Designing a minibinder against an Acinetobacter lipocalin-like protein

The target is a lipocalin-like domain-containing protein from Acinetobacter. The site lies mostly on its beta strands, with adjoining loops and some helix.

Target sequence: MNISWLKFLFLFLLISYTHAETNLIGIWQGVYENQKVKMPQDRFKECLIKNRTLTISTTNIVDEIKSFTCDLGNGKYSRFENWQKRSEIDSIIEKENYYLVHYSHCWFNCYEKYKKKDQSSIALEYKNDISIFTKIK

The binder has 86 residues and starts as: MSYRIDITIVTKDGEIIPVTLTRKKPVDLDELMEIVQDAVEEHAGLDGSFRVRVDVYNSDGELVMSMSVIYLSGTEEEVEAAAAAA

In silico complex, binder last:
């Protein structure tokens, strides 16, 4: 077998590997922060987050909440069937401490920062709220 | 850019109430929940159980967000029964 052929195959594999190797790609599960849960709306928010996943590919993000029945306290319950949001991605730019995601179908120059918490956790910050996700695939 | 929010409310009695809204900014989940609650209060009242379907479209007509909720506050059995009837 020609050595040049082996080098070509190796380079092809390296290019494919590096092109597809952003750690943001995958499935992420919502994690409820260390917040005291006392009011019904706080309990419902916890239920929402614990049932929320982000499925991130090179071309889109599917943000969804699966169905659940939530204990609101004091013998009261509420049912949530589903929620989903699909966002098309123009680009993902990896920075030292975050991923900068550019969306296609919002305002021009629509970006969102996915802050790196550690190797398998990210955070989305909105005003005073932080949504934490842990990678599961 | 604008977003069309189509809200469909199905009351306890099976009445279907369509509501269409427009927003100039992207809508996140918290904002959508507030918009839906306000629409339900205005058009059906908050007394009782109802189902809500929401579809959000961008200016290109593409579906970018959807939601389906049963709004009620009851016993676990009542809530599960309402969900099973859907």
């Amino acid at each position: 077998m020609n050595i040049s052929w082996l080098k070509f195959l190796f380079l092809f594999l390296l290019i494919s590997y590096t092109h597809a190797e952003t750690n943001l790609i995958g499935i992420w599960q919502g994690v409820y922060e260390n917040q005291k849960v006392k009011m019904p709306q706080d309990r419902f928010k916890e239920c929402l987050i614990k049932n929320r996943t982000l499925t991130i590919s090179t071309t889109n993000i599917v943000d969804e909440i699966k169905s659940f029945t939530c204990d609101l306290g004091n013998g009261k319950y509420s049912r949530f069937e589903n929620w989903q949001k699909r966002s098309e991605i123009d680009s993902i730019i990896e920075k030292e401490n975050y991923y900068l995601v550019h969306y296609s179908h919002c305002w021009f120059n629509c970006y969102e920062k996915y802050k790196k918490k550690d190797q398998s956790s990210i955070a989305l910050e909105y005003k005073n709220d932080i949504s934490i996700f842990t990678k599961i695939k | 850019m604008s977003y069309r929010i189509d809200i469909t409310i199905v009351t306890k009695d099976g009445e279907i109430i369509p509501v269409t809204l427009t927003r100039k900014k992207p809508v996140d989940l918290d904002e959508l929940m507030e918009i839906v609650q306000d629409a339900v209060e205005e058009h059906a009242g908050l007394d009782g159980s109802f189902r809500v379907r929401v579809d959000v479209y961008n200016s290109d007509g593409e579906l970018v967000m959807s939601m389906s909720v049963i709004y009620l506050s009851g016993t676990e059995e009542e809530v599960e029964a309402a969900a099973a009837a859907a």

Every structure and binding outcome here is computed, and none is measured. Each mutant is compared with the parent sequence, the best design so far, and all substitutions are in the binder.

Mutant 1. Q: Is G74A predicted to enhance affinity, reduce it, or be neutral? A: Neutral, in the prediction. The substitution adds a methyl group to a binder loop. Neither version can be placed reliably on the target, so there are no contacts to compare, and the parent sequence stays.

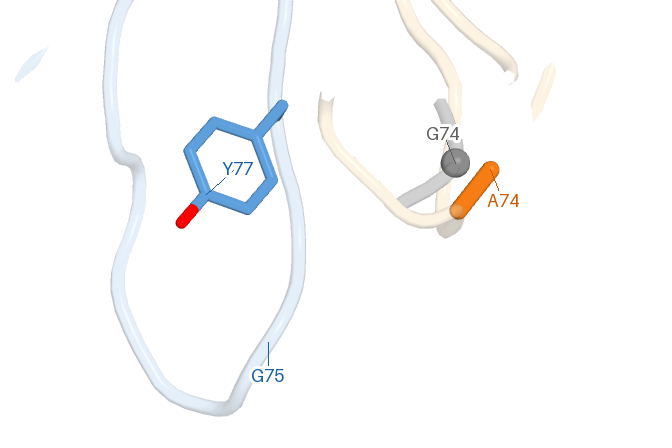
G74A near target Gly75 and Tyr77, with the old side chain gray, the new one orange and target residues blue. Only one of the repeated predictions is pictured each time, with dashes for its possible hydrogen bonds; the text goes by what most predictions agree on, which may be fewer bonds.

Mutant 2. Q: Is there any binding benefit from M65Q with S68N? A: Yes, a predicted benefit, and this becomes the parent sequence. Both lie in the binder's fourth strand, and a definite pose now emerges. Gln65 hydrogen-bonds to target Trp83 and rests against target Lys85, while Asn68 pairs backbone to backbone with target Glu81. Glutamine's amide offers hydrogen bonding that methionine lacks, but neither substitution is tested alone.

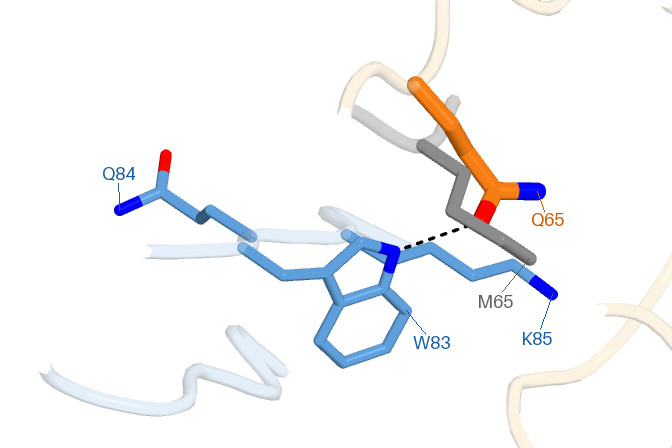
M65Q beside target Trp83, Gln84 and Lys85.

Mutant 3. Q: Is the mutant with P26Y, L29Q, G74A and E76Q a better, worse or equal binder? A: Far worse, by prediction, and the pose becomes uncertain. In the parent sequence, Pro26 touches target Cys106, Gly74 and Glu76 meet target Tyr77, and Leu29, in the first helix, nestles against target Arg52, Ile65 and Trp83. A polar glutamine may suit that largely greasy patch poorly, though any of the four could contribute.

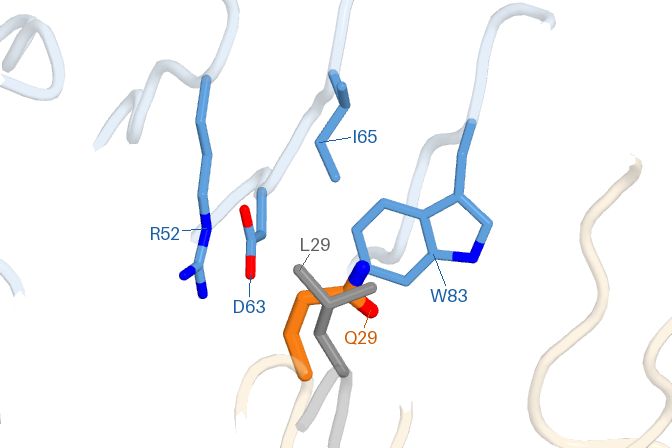
L29Q among target Arg52, Asp63, Ile65 and Trp83.

Mutant 4. Q: If the budget covers only mutants that improve binding, does E31D qualify? A: It doesn't; predicted binding goes down. Glu31, in the binder's first helix, lies against target Tyr126, and with aspartate no dependable pose remains. The charge is unchanged, so the likely cause is aspartate's shorter reach or its weaker tendency to form a helix.

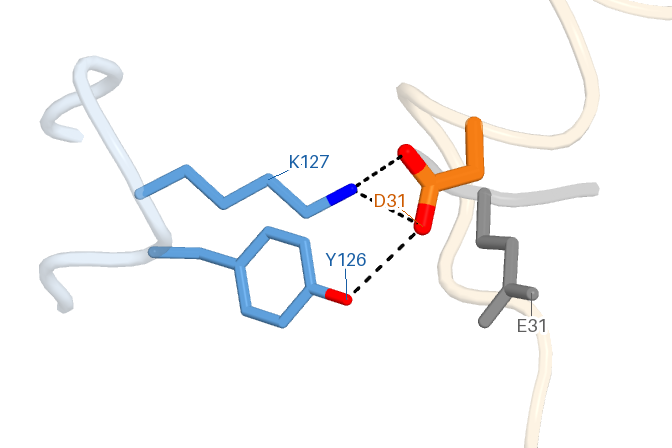
E31D near target Tyr126 and Lys127.

Mutant 5. Q: How should L29F, Q65I and N68I together be classified? A: As strongly affinity-reducing, in the prediction. The pose is lost, and with it Leu29's fit against target Arg52, Ile65 and Trp83 and Asn68's contact with target Glu81. Phenylalanine may be too bulky at 29, and isoleucine cannot make Gln65's side-chain hydrogen bond to target Trp83. These possibilities cannot be separated here.

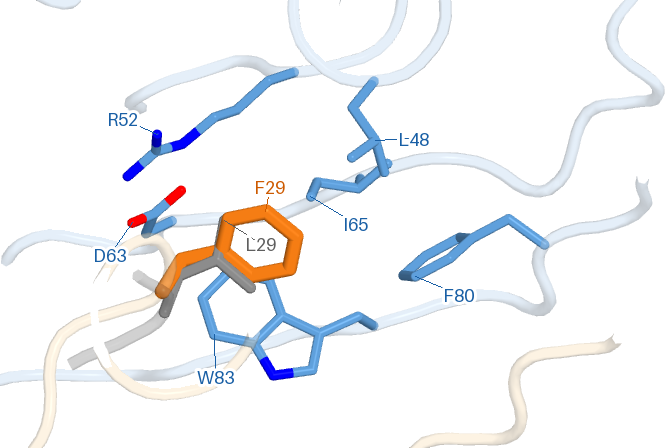
L29F among target Leu48, Arg52, Ile65, Phe80 and Trp83.

Mutant 6. Q: Does binding gain anything from D30N with E31S? A: No, the pair is a predicted liability. Binder Asp30 and Glu31 both lean on target Tyr126, and the mutant has no trustworthy placement. It removes two negative charges and again shortens residue 31, which might account for the loss by itself, given mutant 4.

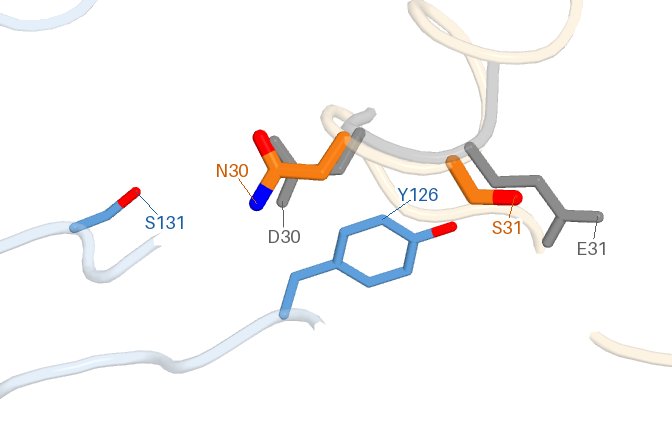
D30N and E31S near target Tyr126 and Ser131.

Mutant 7. Q: Do S2T, P26D and S73E make binding better, worse or the same? A: Far better, as modelled, giving a new parent sequence. Residue 2 has no lasting target contact either way. Loop residue 26 leaves target Cys106 and grazes target Lys85. Ser73 only brushed target Tyr77, whereas Glu73 lies against target Lys76, which also gains a salt bridge from binder Asp47. Backbone pairing shifts too: binder Leu72 now bonds to target Tyr77, and binder Gly74 moves from there to target Gly75. Acids near lysines and the adjusted pairing plausibly both help.

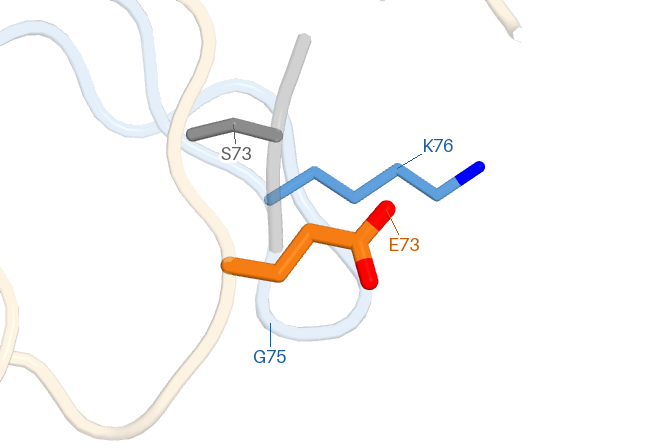
S73E near target Gly75 and Lys76, with the old binder laid onto the new pose.

Mutant 8. Q: Would E34F, Y71A, L72M and E76R earn a place on a budget reserved for improved binding? A: They would; predicted binding goes up, and all four are carried forward. In the first helix, Phe34 gives up glutamate's hydrogen bond to target Tyr126 and salt bridge to target Lys127, instead laying its ring against both and target Asp129. Ala71 remains peripheral, and Met72 keeps the backbone bond to target Tyr77. Glu76 only skimmed that tyrosine, but the longer Arg76, in the second helix, presses against it and hydrogen-bonds to the backbone of target Thr69. Binder Asp30 gains a salt bridge to target Arg52, while binder Asp47 trades its bridge to target Lys76 for a backbone hydrogen bond. The credit cannot be divided.

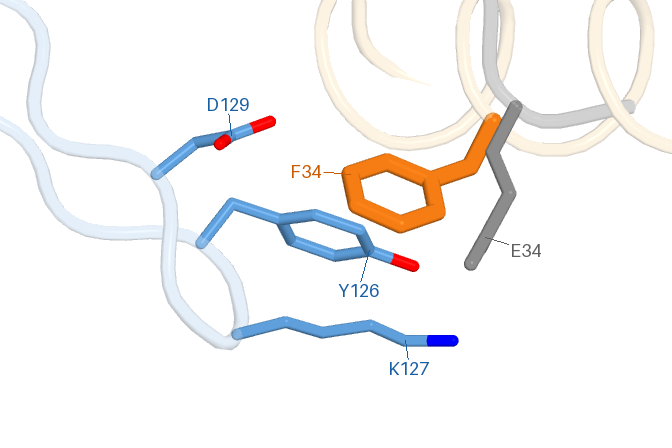
E34F beside target Tyr126, Lys127 and Asp129.

Mutant 9. Q: Is the combination of V27P, D30E and V69I affinity-enhancing, affinity-reducing or neutral? A: Affinity-enhancing, by prediction, so it becomes the parent sequence. Val27 scarcely reached target Lys85, whereas Pro27 and its neighbor Asp26 make backbone hydrogen bonds to it, perhaps because proline stiffens the loop. The longer Glu30 keeps its contacts with target Arg52 and Tyr126 and adds a hydrogen bond to target Ser131. Ile69 stays against target Phe80 but leaves target Phe44.

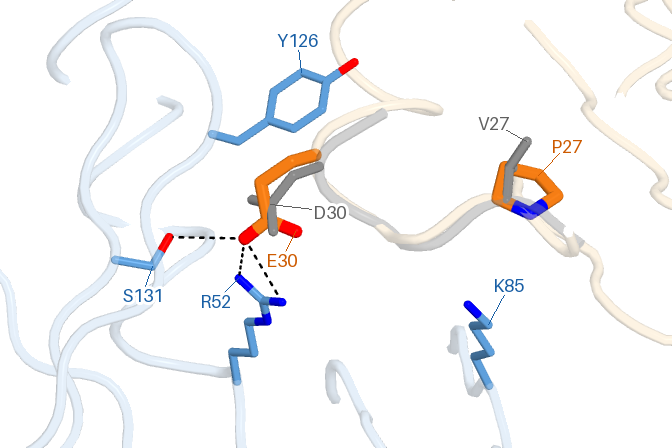
D30E and V27P with target Arg52, Lys85, Tyr126 and Ser131.

Mutant 10. Q: Any binding benefit from D26I, L29M, Q65A and I70L? A: None; they are a predicted liability. Ile26 and Met29 keep their predecessors' contacts. Ala65, however, loses the hydrogen bond to target Trp83 and the contact with target Lys85, and Leu70 loses a backbone hydrogen bond to target Ser78. Binder Lys25 and Pro27 also lose their bonds to target Asn109 and Lys85. The thinner hydrogen bonding may explain the decline.

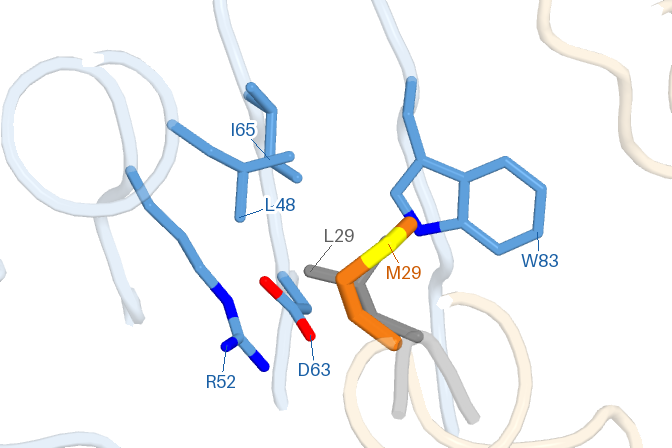
L29M among target Leu48, Arg52, Ile65 and Trp83.

Mutant 11. Q: How does the mutant with K24D, E30Y, D47A and Q65A compare with the parent sequence? A: Its predicted binding is far worse. Residue 24 makes no consistent target contact, and Ala47 keeps the backbone bond to target Lys76. Tyr30 stays against target Tyr126 but loses the links to target Arg52 and Ser131. Ala65 again forfeits the hydrogen bond to target Trp83. Q65A appears in this decline and the previous one, making it a suspect without isolating it.

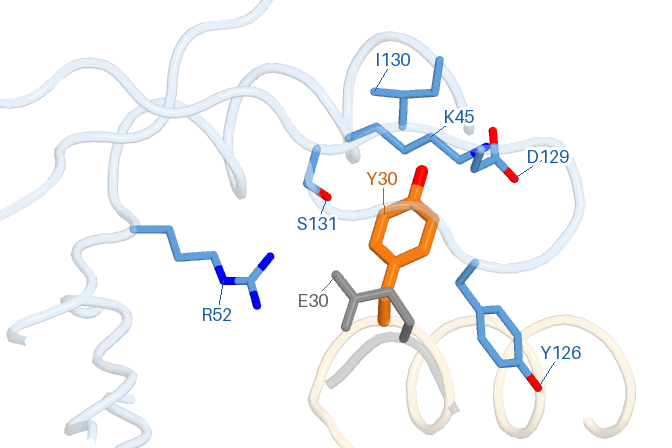
E30Y near target Arg52, Tyr126, Asp129 and Ser131.

Mutant 12. Q: With funds only for stronger binders, does E30Y with I70T qualify? A: It doesn't; predicted binding is flat, and the parent sequence stays. Tyr30 loses the salt bridge to target Arg52 but holds on to target Tyr126 and Ser131. Thr70 drops the bond to target Ser78 yet still pairs with the backbone of target Arg79. The salt bridge seems dispensable, and E30Y alone probably does not explain mutant 11.

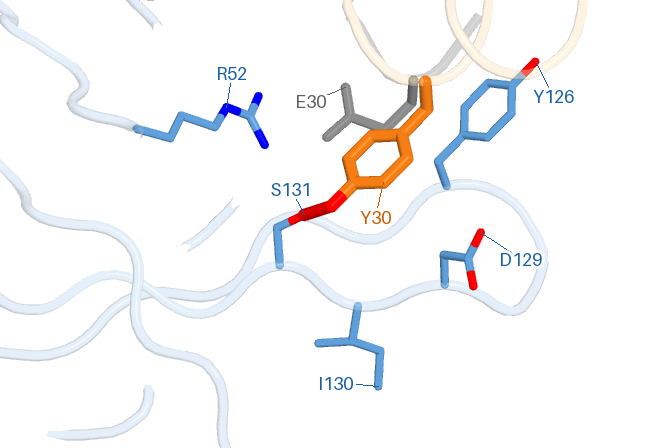
E30Y beside target Arg52, Tyr126 and Ser131.

Mutant 13. Q: Which affinity class fits L29W, N68H and V79R? A: Affinity-reducing, by a large predicted margin. Trp29 keeps leucine's partners and also reaches target Leu48 and Phe80. His68 preserves the pairing with target Glu81. In the binder's second helix, Arg79 keeps valine's contact with target Tyr77 and adds target Gly75, but nearby binder Arg76 loses its hold on target Thr69 and Tyr77. Bulk at 29 or crowded positive charges may be responsible; touching more of the target need not mean fitting it better.

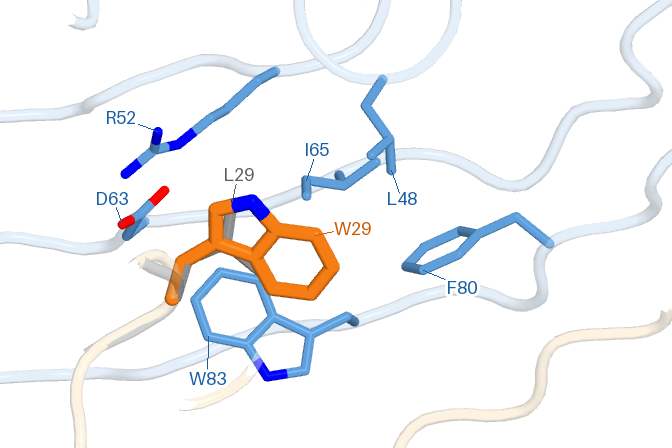
L29W among target Leu48, Arg52, Ile65, Phe80 and Trp83.

Mutant 14. Q: Does D28T bring any binding benefit? A: Yes, a predicted one, and it enters the parent sequence. Asp28, in the binder loop before the first helix, sits close to the like-charged target Glu112. Neutral threonine only brushes that residue and target Lys85, while binder Asp26 gains contact and a backbone hydrogen bond with target His105. This lone substitution probably relieves repulsion and lets the loop settle.

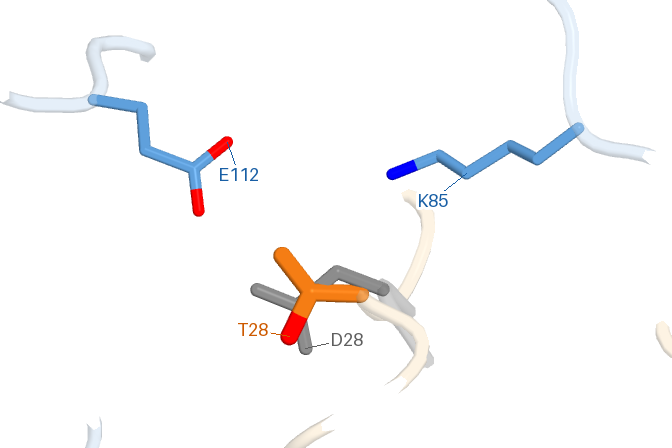
D28T near target Lys85 and Glu112.

Mutant 15. Q: Is binding better, worse or the same with E30S and L46S? A: About the same, as computed, so neither is kept. Ser30 gives up target Arg52 and Ser131, but still touches target Tyr126 and hydrogen-bonds to target Asp129. Loop residue 46 has no stable target contact in either form. Position 30 again appears to manage without its salt bridge.

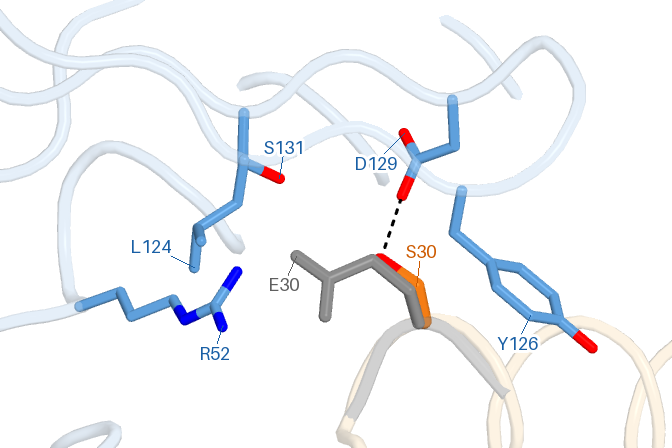
E30S near target Arg52, Tyr126, Asp129 and Ser131.

Mutant 16. Q: If only gains in binding are worth paying for, do S66K and I70A qualify? A: They don't; predicted binding is level, and neither is retained. Lys66, like serine, only skims target Asn82 and Trp83. Ala70 loses the bond to target Ser78 but keeps its backbone pairing with target Arg79. That pairing needs no particular side chain, which may explain the tolerance.

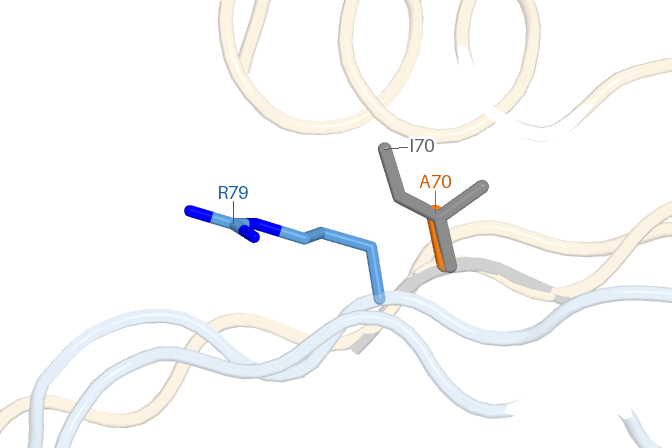
I70A beside target Arg79.

Mutant 17. Q: Does E80D enhance affinity, reduce it, or leave it alone? A: It is predicted to be neutral, and the parent sequence stays. From the binder's second helix, either acid hydrogen-bonds to target Thr69 and forms a salt bridge with target Arg79. Unlike at position 31, the shorter side chain apparently reaches well enough.

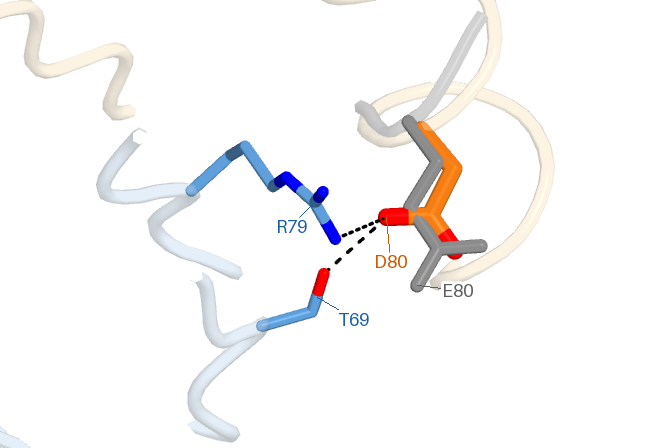
E80D with target Thr69 and Arg79.

Mutant 18. Q: Is there a binding benefit from A71F? A: No predicted benefit and no harm, so it is not kept. Ala71, in the fourth strand, makes only glancing contact with target Tyr77 and Ser78, while phenylalanine rests against target Phe44, Leu72 and Ser78. The contacts do not explain why this extra packing brings no gain.

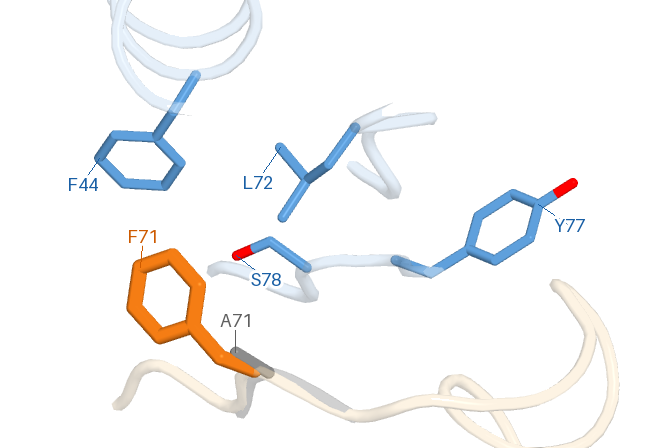
A71F among target Phe44, Leu72, Tyr77 and Ser78.

The best design overall is mutant 14, which accumulates the substitutions of mutants 2, 7, 8, 9 and 14. It is predicted to bind far better than the starting design, with a confidently modelled interface.

Final sequence: MTYRIDITIVTKDGEIIPVTLTRKKDPTLEELMFIVQDAVEEHAGLDGSFRVRVDVYNSDGELVQSMNIIAMEGTREEVEAAAAAA

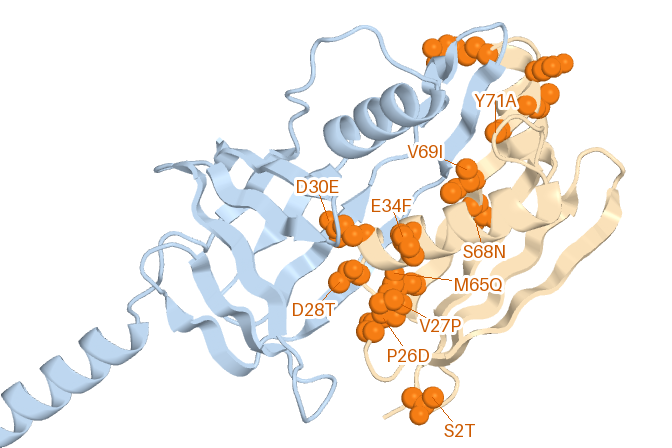
The final complex, with the target pale blue, the binder pale orange and side chains that differ from the start as orange spheres.

What does this target want from a binder? The predictions favor a strand that pairs with its backbone, through binder residues 68, 70, 72 and 74 along target Gly75 to Glu81. Side chains at 70 and 71 can vary, while hydrophobic Met67 and Ile69 cover target Phe80. Glutamine is favored at binder position 65 for its hydrogen bond to target Trp83.

In the binder's first helix, the predictions favor a medium-sized hydrophobic leucine at 29 against target Arg52, Ile65 and Trp83, with Glu31 and aromatic Phe34 against target Tyr126. Position 30 is more forgiving. The preceding loop does best with Asp26 and Pro27 bonding through their backbones to target Lys85, and an uncharged residue at 28 near target Glu112. In the second helix, long Arg76 reaches target Thr69 and Tyr77, and either acid at 80 meets target Arg79.

The clearest things to avoid are a negative charge at 28 and shortening Glu31. Every mutant replacing Leu29 or Gln65 is also predicted to bind less well, although each carries other substitutions, so that warning is less certain.